# Minibinder variants against an actinomycete signal peptidase I

The target is signal peptidase I from Actinomycetes, an enzyme that removes signal peptides from exported proteins. The sequence used here may cover only one domain. The binding site combines a largely hydrophobic helix with neighboring strands, where nonpolar side chains lie among several arginines.

Target sequence: MKVLVWLAPGAFGLMALRWVRRRWAVIAVTGSSMTPTFHEGDRVLARQRPKAFAVGDVVVLETPGSGSPPVRRTVKRVVAVGGDTVPEEAAGLVAAGAVVPPRHLVVLGDNRTLSADSRHQGYFPVDRVFGLVLRRLG

Starting minibinder, 64 residues: SESDDEVDAAVRRFFELKEENGNAWAAYAQVVRERRATPDEAEELMAIFFYAMRNGPPPLQRLQ

Structure prediction before any mutation:
Amino acid sequence: MKVLVWLAPGAFGLMALRWVRRRWAVIAVTGSSMTPTFHEGDRVLARQRPKAFAVGDVVVLETPGSGSPPVRRTVKRVVAVGGDTVPEEAAGLVAAGAVVPPRHLVVLGDNRTLSADSRHQGYFPVDRVFGLVLRRLG
Amino acid sequence: SESDDEVDAAVRRFFELKEENGNAWAAYAQVVRERRATPDEAEELMAIFFYAMRNGPPPLQRLQ
């Protein structure tokens, strides 16, 4: 069955839209913590609720909140995953050479000077990951 | 990046085909075929095209 089934009209279009909105999001980058990779106002396409992470992945993290806005989303790069040792560049609240706990990440902003990240906030549980950034949209 | 340029090209091609065919699904299928997209790439393209149809051509509302 090649492509013909999903070309059916109406109800399948609505189901495809609902499915896409559950799995994908477009996030506006705020702040300068990811320069020069991303700049304030860039939009990124993120795959929601990723199940696996690798070093080098760019992730959208949610800060739990009761403020305004109620949830803040920030973009950071994974530099270590559960079972890895913490690299020297990420040392701070987490010790270099320490083993990252299961289901936790060590993240840094690409702009080391203007980023508040694992150096300042420690390990991030994977439950705080909203999505995996796949690309910048124009 | 070249990845961003490829996305822009895919979006332009999608809208060209949609205008020619009058059918967004046919346009999508043809872009997937032309690019020899893997299943994961095809899913990503679908998300991008839904986004582009909803927000219209540039400039997007959230850029500046």
């Amino acid at each position: 069955m090649k492509v013909l089934v999903w070309l059916a009209p109406g109800a399948f279009g609505l189901m495809a839209l609902r499915w896409v909105r559950r799995r994908w999001a477009v996030i506006a980058v705020t702040g300068s913590s990811m320069t020069p990779t991303f700049h304030e106002g860039d939009r990124v396409l993120a795959r929601q609720r990723p199940k696996a992470f690798a070093v080098g992945d760019v992730v959208v993290l949610e800060t739990p909140g009761s403020g305004s806005p109620p949830v803040r989303r920030t973009v950071k790069r994974v530099v270590a995953v559960g079972g890895d040792t913490v690299p020297e560049e990420a040392a701070g609240l987490v010790a270099a050479g320490a083993v990252v706990p299961p289901r936790h990440l060590v993240v840094l902003g690409d702009n080391r000077t203007l980023s508040a990240d694992s150096r300042h906030q420690g390990y991030f549980p994977v439950d705080r990951v909203f999505g995996l950034v796949l690309r910048r949209l124009g | 990046s070249e990845s961003d340029d490829e996305v822009d090209a895919a979006v332009r091609r999608f809208f060209e085909l949609k205008e020619e065919n009058g059918n967004a699904w046919a346009a999508y299928a043809q872009v997937v075929r032309e690019r020899r997209a893997t299943p994961d790439e095809a899913e990503e393209l679908m998300a991008i095209f839904f986004y582009a149809m909803r927000n219209g051509p540039p400039p997007l509302q959230r850029l500046q």

All structures and effects on binding described here are predicted by computation, not measured.

In the starting design, binder helix 3 supplies most of the interface. Its Met46, Ala47, Ile48, Phe50 and Tyr51 cover nonpolar target surface, while its Glu43 and Glu44 pair with target arginines. Binder Trp25 reaches the target helix, and the binder's N-terminal region meets target Arg135 and Arg136.

Each candidate is compared with the reference, the best design up to that point. A mutation is carried forward only if its candidate becomes the reference.

## 1. W25F

W25F leaves predicted binding about the same. Trp25, in binder helix 2, rests against target Ala16, whereas phenylalanine meets target Phe12 in a shifted pose. One nonpolar contact appears to substitute for another, and the starting design remains the reference.

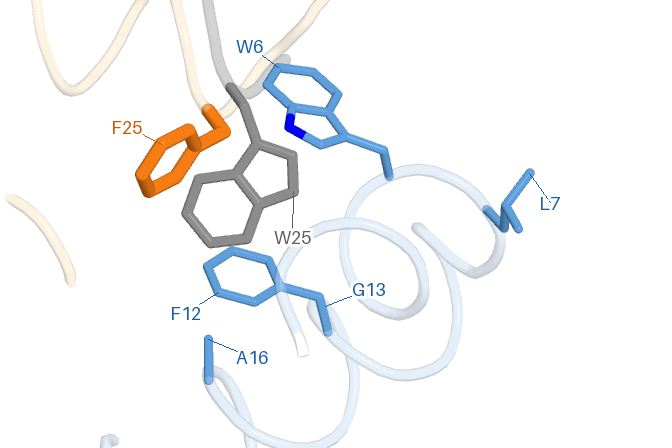
W25F near target Phe12 and Ala16, with the old side chain gray, the new one orange and target residues blue. Each close-up shows one of several predicted models, with close polar atoms joined by dashes; the text follows the consensus of the predictions, so the two can differ.

## 2. E44D

The E44D candidate is predicted to bind more weakly. Glu44, in binder helix 3, lies against target Trp24 and Leu45 and forms a salt bridge with target Arg135. With aspartate, the binder cannot be placed reliably. The charge is unchanged, so the shorter reach is a likely cause.

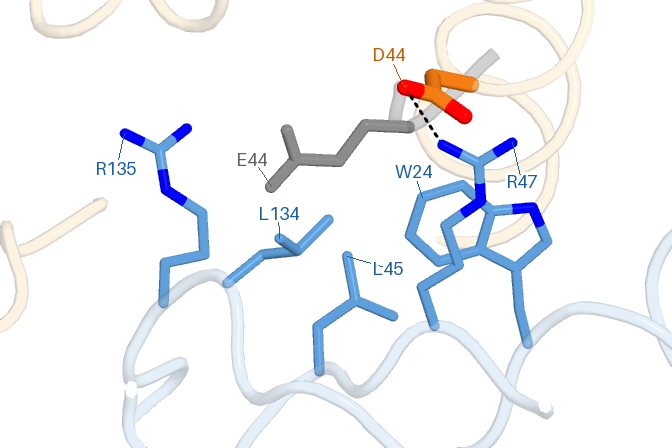
E44D with target Trp24, Leu45 and Arg135.

## 3. L60Q

L60Q makes no appreciable difference to predicted binding. Leu60, in the binder's C-terminal loop, has no consistent contact with the target, and glutamine only grazes target Arg43. Neither side chain seems to contribute much, and leucine stays.

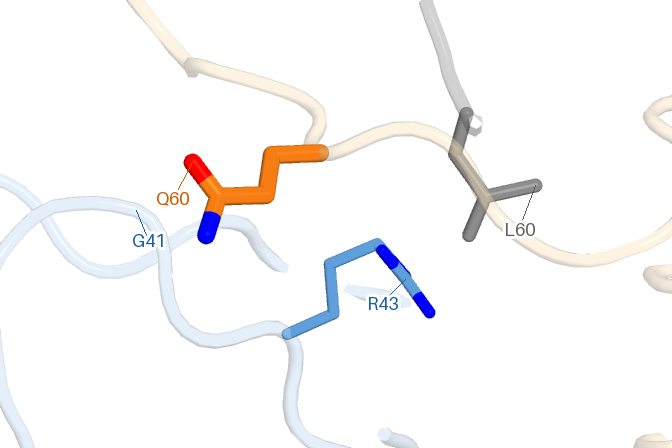
L60Q near target Gly41 and Arg43, with the old binder superimposed on the new pose.

## 4. P59Q

With P59Q, the modelled interface improves. Pro59 in the binder loop has no lasting target contact, but Gln59 forms a main-chain hydrogen bond with the backbone of target Leu137. The pose shifts, and binder Ser3 loses its hydrogen bond to target Arg135. Replacing proline frees a backbone NH and relaxes the chain, which may let the loop pair with the target strand. This candidate becomes the reference.

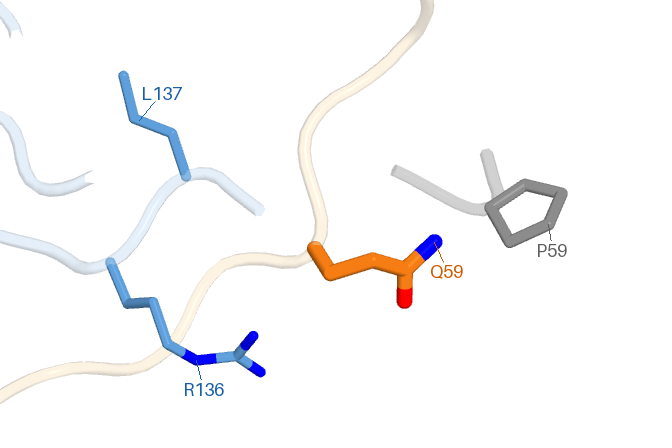
P59Q beside target Arg136 and Leu137, with the old binder superimposed on the new pose.

## 5. E44D

Added to the P59Q reference, E44D gives a much poorer predicted binder. Binder Glu44 still touches target Trp24 and Leu45 and pairs with Arg135, while the aspartate variant has no dependable placement. The new loop contact apparently cannot compensate for a shorter acid.

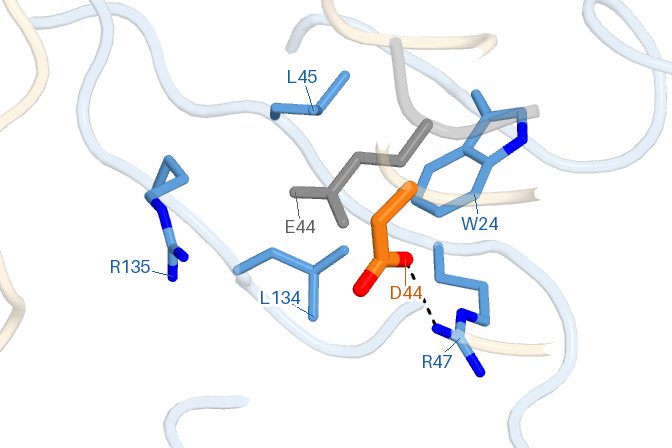
E44D among target Trp24, Leu45, Arg47 and Arg135.

## 6. F50L

The F50L candidate is predicted to bind more tightly. At this position in binder helix 3, both phenylalanine and leucine contact target Leu17. Elsewhere, binder Trp25 gains contact with target Pro9. The smaller hydrophobic side chain may let the binder settle better against the target helix. F50L joins P59Q in the reference.

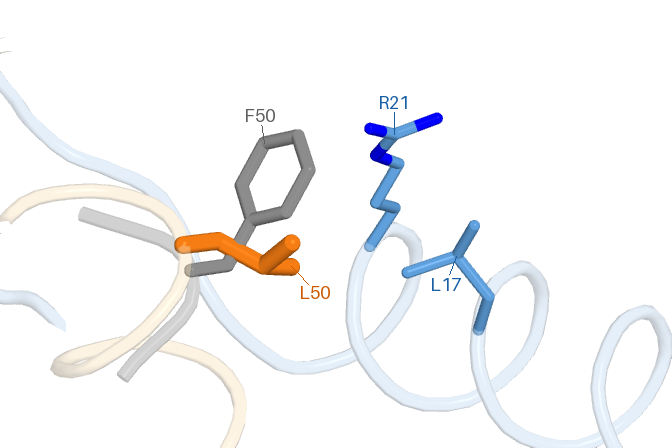
F50L next to target Leu17 and Arg21.

## 7. D40E

Predicted binding is essentially unchanged by D40E. Asp40, in binder helix 3, forms a salt bridge with target Arg23. Glutamate instead pairs with target Arg47 and leans on Trp24, while binder Leu60 picks up target Leu137. The exchange of arginine partners looks roughly even, and Asp40 is retained.

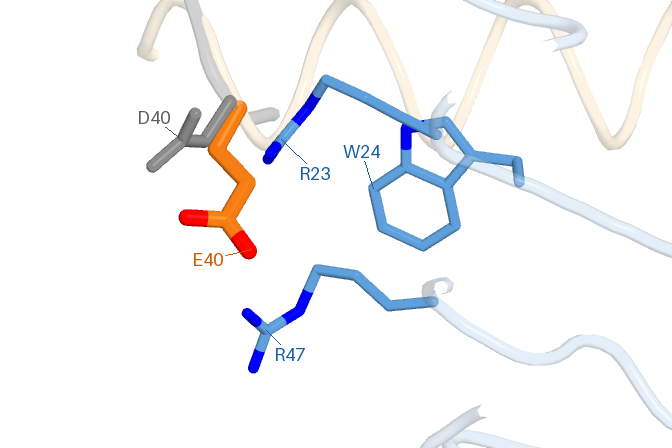
D40E with target Arg23, Trp24 and Arg47.

## 8. Q59F

The modelled interface deteriorates with Q59F. Binder Gln59 makes backbone hydrogen bonds with target Arg136 and Leu137, whereas phenylalanine holds no stable contact. As the pose shifts, binder Glu2 loses its bond to target Arg135 and binder Trp25 leaves target Pro9. Binder Ser3 regains target Arg135, and binder Asp4 switches from that arginine to Arg136. Phenylalanine also has a backbone NH, so removing proline seems insufficient by itself.

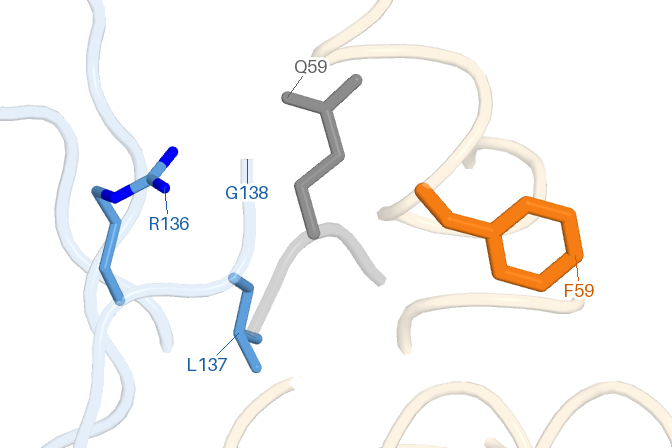
Q59F beside target Arg136, Leu137 and Gly138.

## 9. E44L

With E44L, the design is predicted to bind far more weakly. Binder Glu44 combines contact with target Trp24 and Leu45 with a salt bridge to Arg135, and no trustworthy pose emerges for leucine. Leucine offers nonpolar surface but no charge. Together with the aspartate results, this suggests that both charge and length matter.

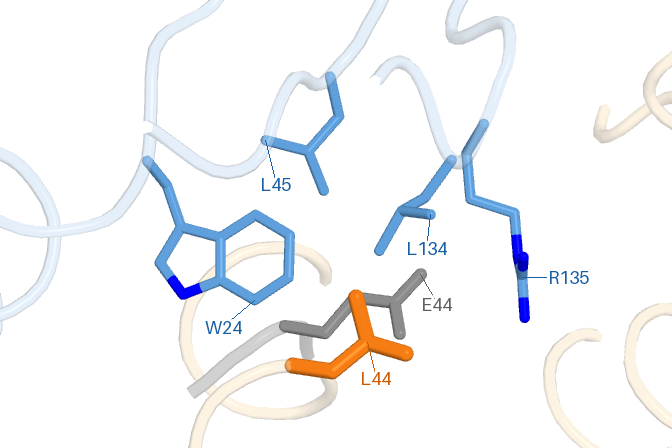
E44L with target Trp24, Leu45 and Arg135.

## 10. Q61P

Q61P yields a much poorer predicted binder. Gln61, in the binder loop, hydrogen-bonds to target Arg136, including through both main chains, and proline keeps no regular contact. Its ring and missing NH probably disrupt the strand pairing.

Binder Glu2 and Gln59 also lose backbone bonds to target Arg135 and Arg136, respectively, and binder Glu43 leaves target Val20. New contacts from binder Ser3 and Val7 to target Arg135, and from binder Trp25 to target Leu17, do not compensate.

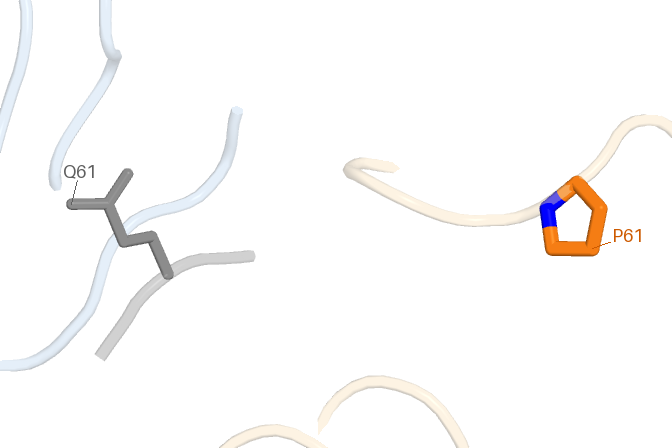
Q61P with the old binder superimposed on the new pose and no target residue near enough to draw.

## 11. P58V

P58V causes the modelled interface to deteriorate sharply. Pro58, in the binder loop, sits against target Leu137, but valine finds no consistent partner. Binder Gln59 gains a main-chain bond with target Gly138 while losing its bond to Arg136. Binder Glu2 and Glu43 lose target Arg135 and Val20, respectively. Proline may both supply a contact and hold the loop in register.

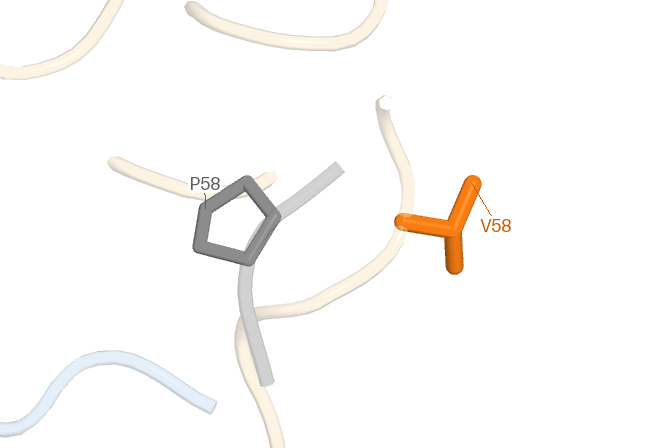
P58V with the old binder overlaid on the new pose and no target residue within drawing range.

## 12. E44D

On the F50L+P59Q reference, E44D is again predicted to bind much more weakly. Binder Glu44 has the same target partners, Trp24, Leu45 and Arg135, and aspartate once more leaves the pose uncertain. The preference for the longer acid persists across these backgrounds.

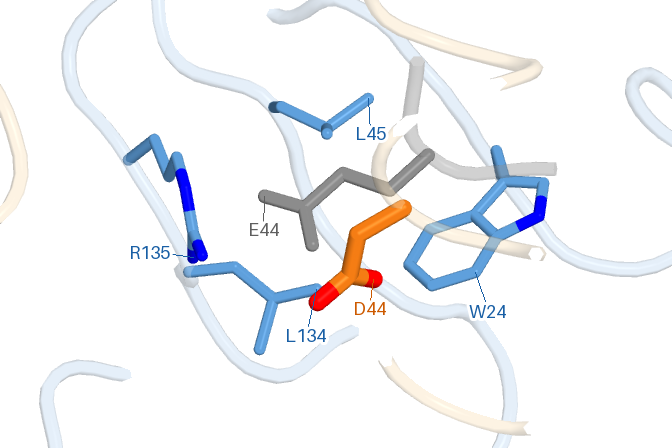
E44D near target Trp24, Leu45, Leu134 and Arg135.

## 13. E43G

E43G has little effect on predicted binding. Glu43, in binder helix 3, hydrogen-bonds to target Trp19 and Trp24, lies against both and Val20, and forms a salt bridge with Arg23. Glycine merely brushes the tryptophans and valine. Despite its extensive contacts, the glutamate may bring little net benefit, although it stays in the reference.

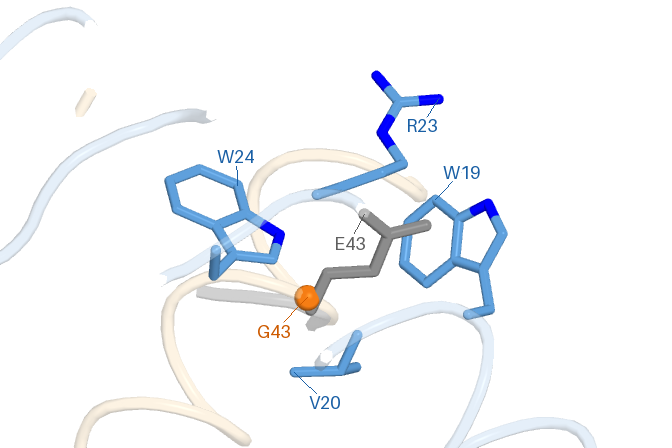
E43G facing target Trp19, Val20, Arg23 and Trp24.

## 14. L63F

The L63F candidate is predicted to bind about as well as the reference. Leu63, near the binder's C terminus, touches target Phe38, Val58, Val133 and Leu134. Phenylalanine keeps these and extends to target Thr37 and Arg135. The broader footprint brings no evident advantage, and the mutation is not kept.

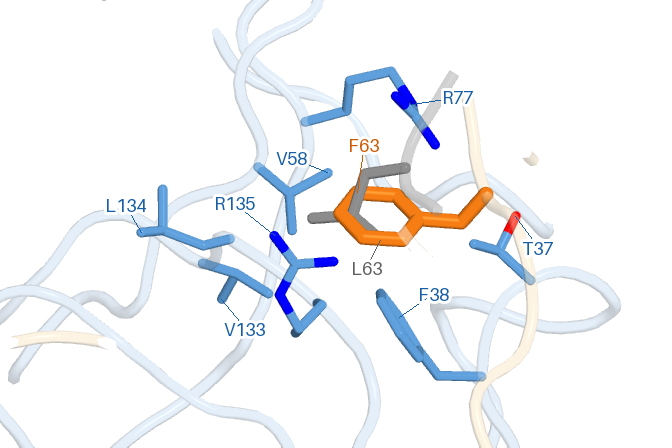
L63F among target Thr37, Phe38, Val58, Val133, Leu134 and Arg135.

## 15. E43Q

With E43Q, the modelled interface deteriorates greatly. Glutamine still contacts target Trp24 but lacks binder Glu43's hydrogen bonds, its salt bridge to target Arg23 and its contact with target Trp19 and Val20. Lost contacts alone do not explain this, since glycine is tolerated. A polar amide left without partners might cost more than having no side chain.

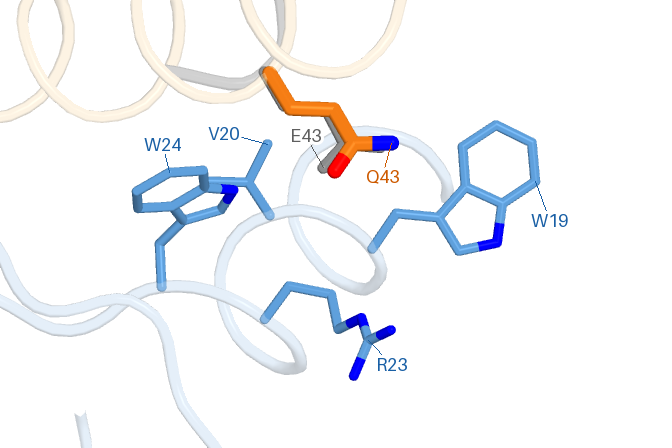
E43Q with target Trp19, Val20, Arg23 and Trp24.

## 16. L50R

The L50R candidate is a far poorer predicted binder. Binder Leu50 rests on target Leu17, and with arginine there is no reliable bound arrangement. A positive charge probably suits neither this hydrophobic patch nor the arginine-rich surface around it.

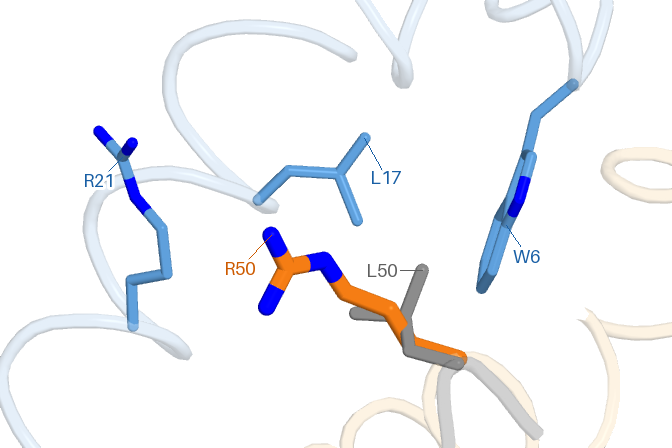
L50R near target Trp6, Leu17 and Arg21.

## 17. E2M

E2M gives a better predicted binder. In the binder's N-terminal loop, glutamate and methionine make the same backbone hydrogen bond to target Arg135, while elsewhere binder Trp25 gains contact with target Leu17. The local contacts do not explain the gain, which may be indirect. The reference is now E2M+F50L+P59Q.

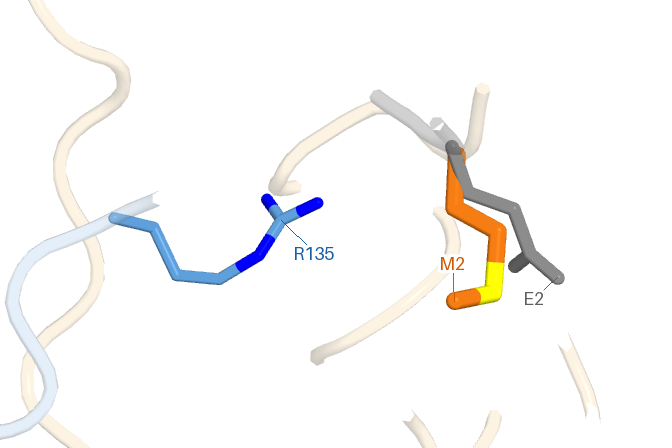
E2M beside target Arg135.

## 18. L63V

With L63V, the design is predicted to bind more tightly. In the current reference, binder Leu63 contacts only target Phe38. Valine nestles against target Val58, Val133 and Leu134 and forms a main-chain hydrogen bond with the Leu134 backbone. Binder Asp40 also gains a salt bridge to target Arg23, and binder Gln61 a hydrogen bond to target Arg136. Valine favors extended backbones, which may help the tail lie along the target strand. The mutation is carried forward.

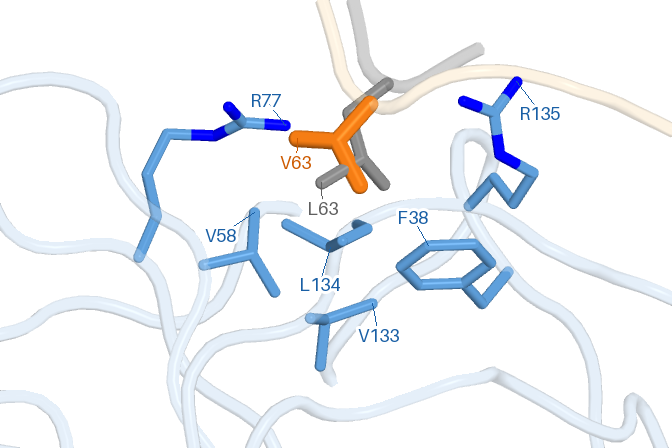
L63V with target Phe38, Val58, Val133 and Leu134.

## 19. W25F

In this background, W25F is predicted to bind more weakly. Binder Trp25 now spans target Pro9, Gly13 and Ala16, while phenylalanine reaches only Gly13. The same mutation is neutral in the starting design, where tryptophan touches only target Ala16. The larger ring seems to matter once the pose makes fuller use of it, and Trp25 stays.

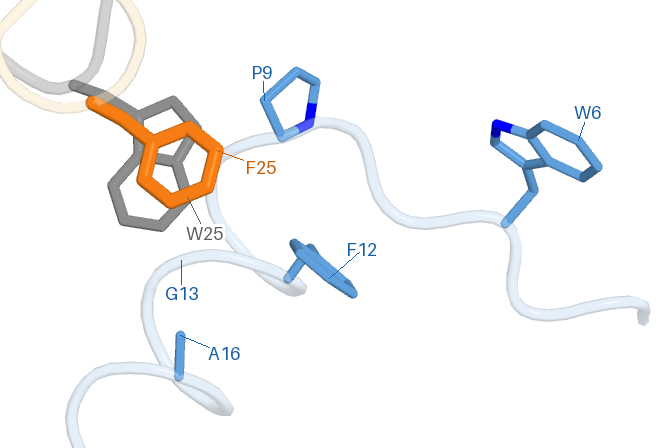
W25F against target Pro9, Gly13 and Ala16.

## The resulting design

The best candidate carries E2M+F50L+P59Q+L63V. It is a far better predicted binder than the starting design, and its interface is modelled with confidence.

Final sequence: SMSDDEVDAAVRRFFELKEENGNAWAAYAQVVRERRATPDEAEELMAIFLYAMRNGPPQLQRVQ

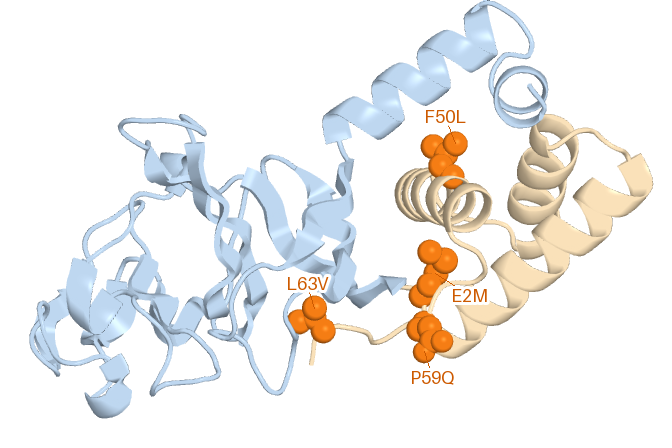
The whole complex, with the target pale blue, the binder pale orange and side chains that differ from the start as orange spheres.

## What this target wants from a binder

The predictions favor a helix that combines a hydrophobic face with acids able to reach the target's arginines. Binder Glu44 is the clearest requirement, lying on target Trp24 and Leu45 while pairing with Arg135. Binder position 50 does best with leucine against target Leu17, and position 25 with tryptophan in the final pose. Binder Met46, Ala47, Ile48 and Tyr51 complete the nonpolar face, though none is varied here. Binder position 40 accepts either acid, and position 43 glutamate or glycine.

The models also favor a tail that pairs its backbone with target Leu134, Arg136 and Leu137. On the binder, this goes with proline at 58, glutamine at 59 and 61, and a compact, branched valine at 63. Methionine is preferred to glutamate at binder position 2, for reasons that remain unclear.

The binder substitutions predicted to be most damaging are aspartate or leucine at 44, glutamine at 43, arginine at 50, valine at 58 and proline at 61. Proline and phenylalanine are also disfavored at 59, and extra bulk at 63 brings no predicted gain.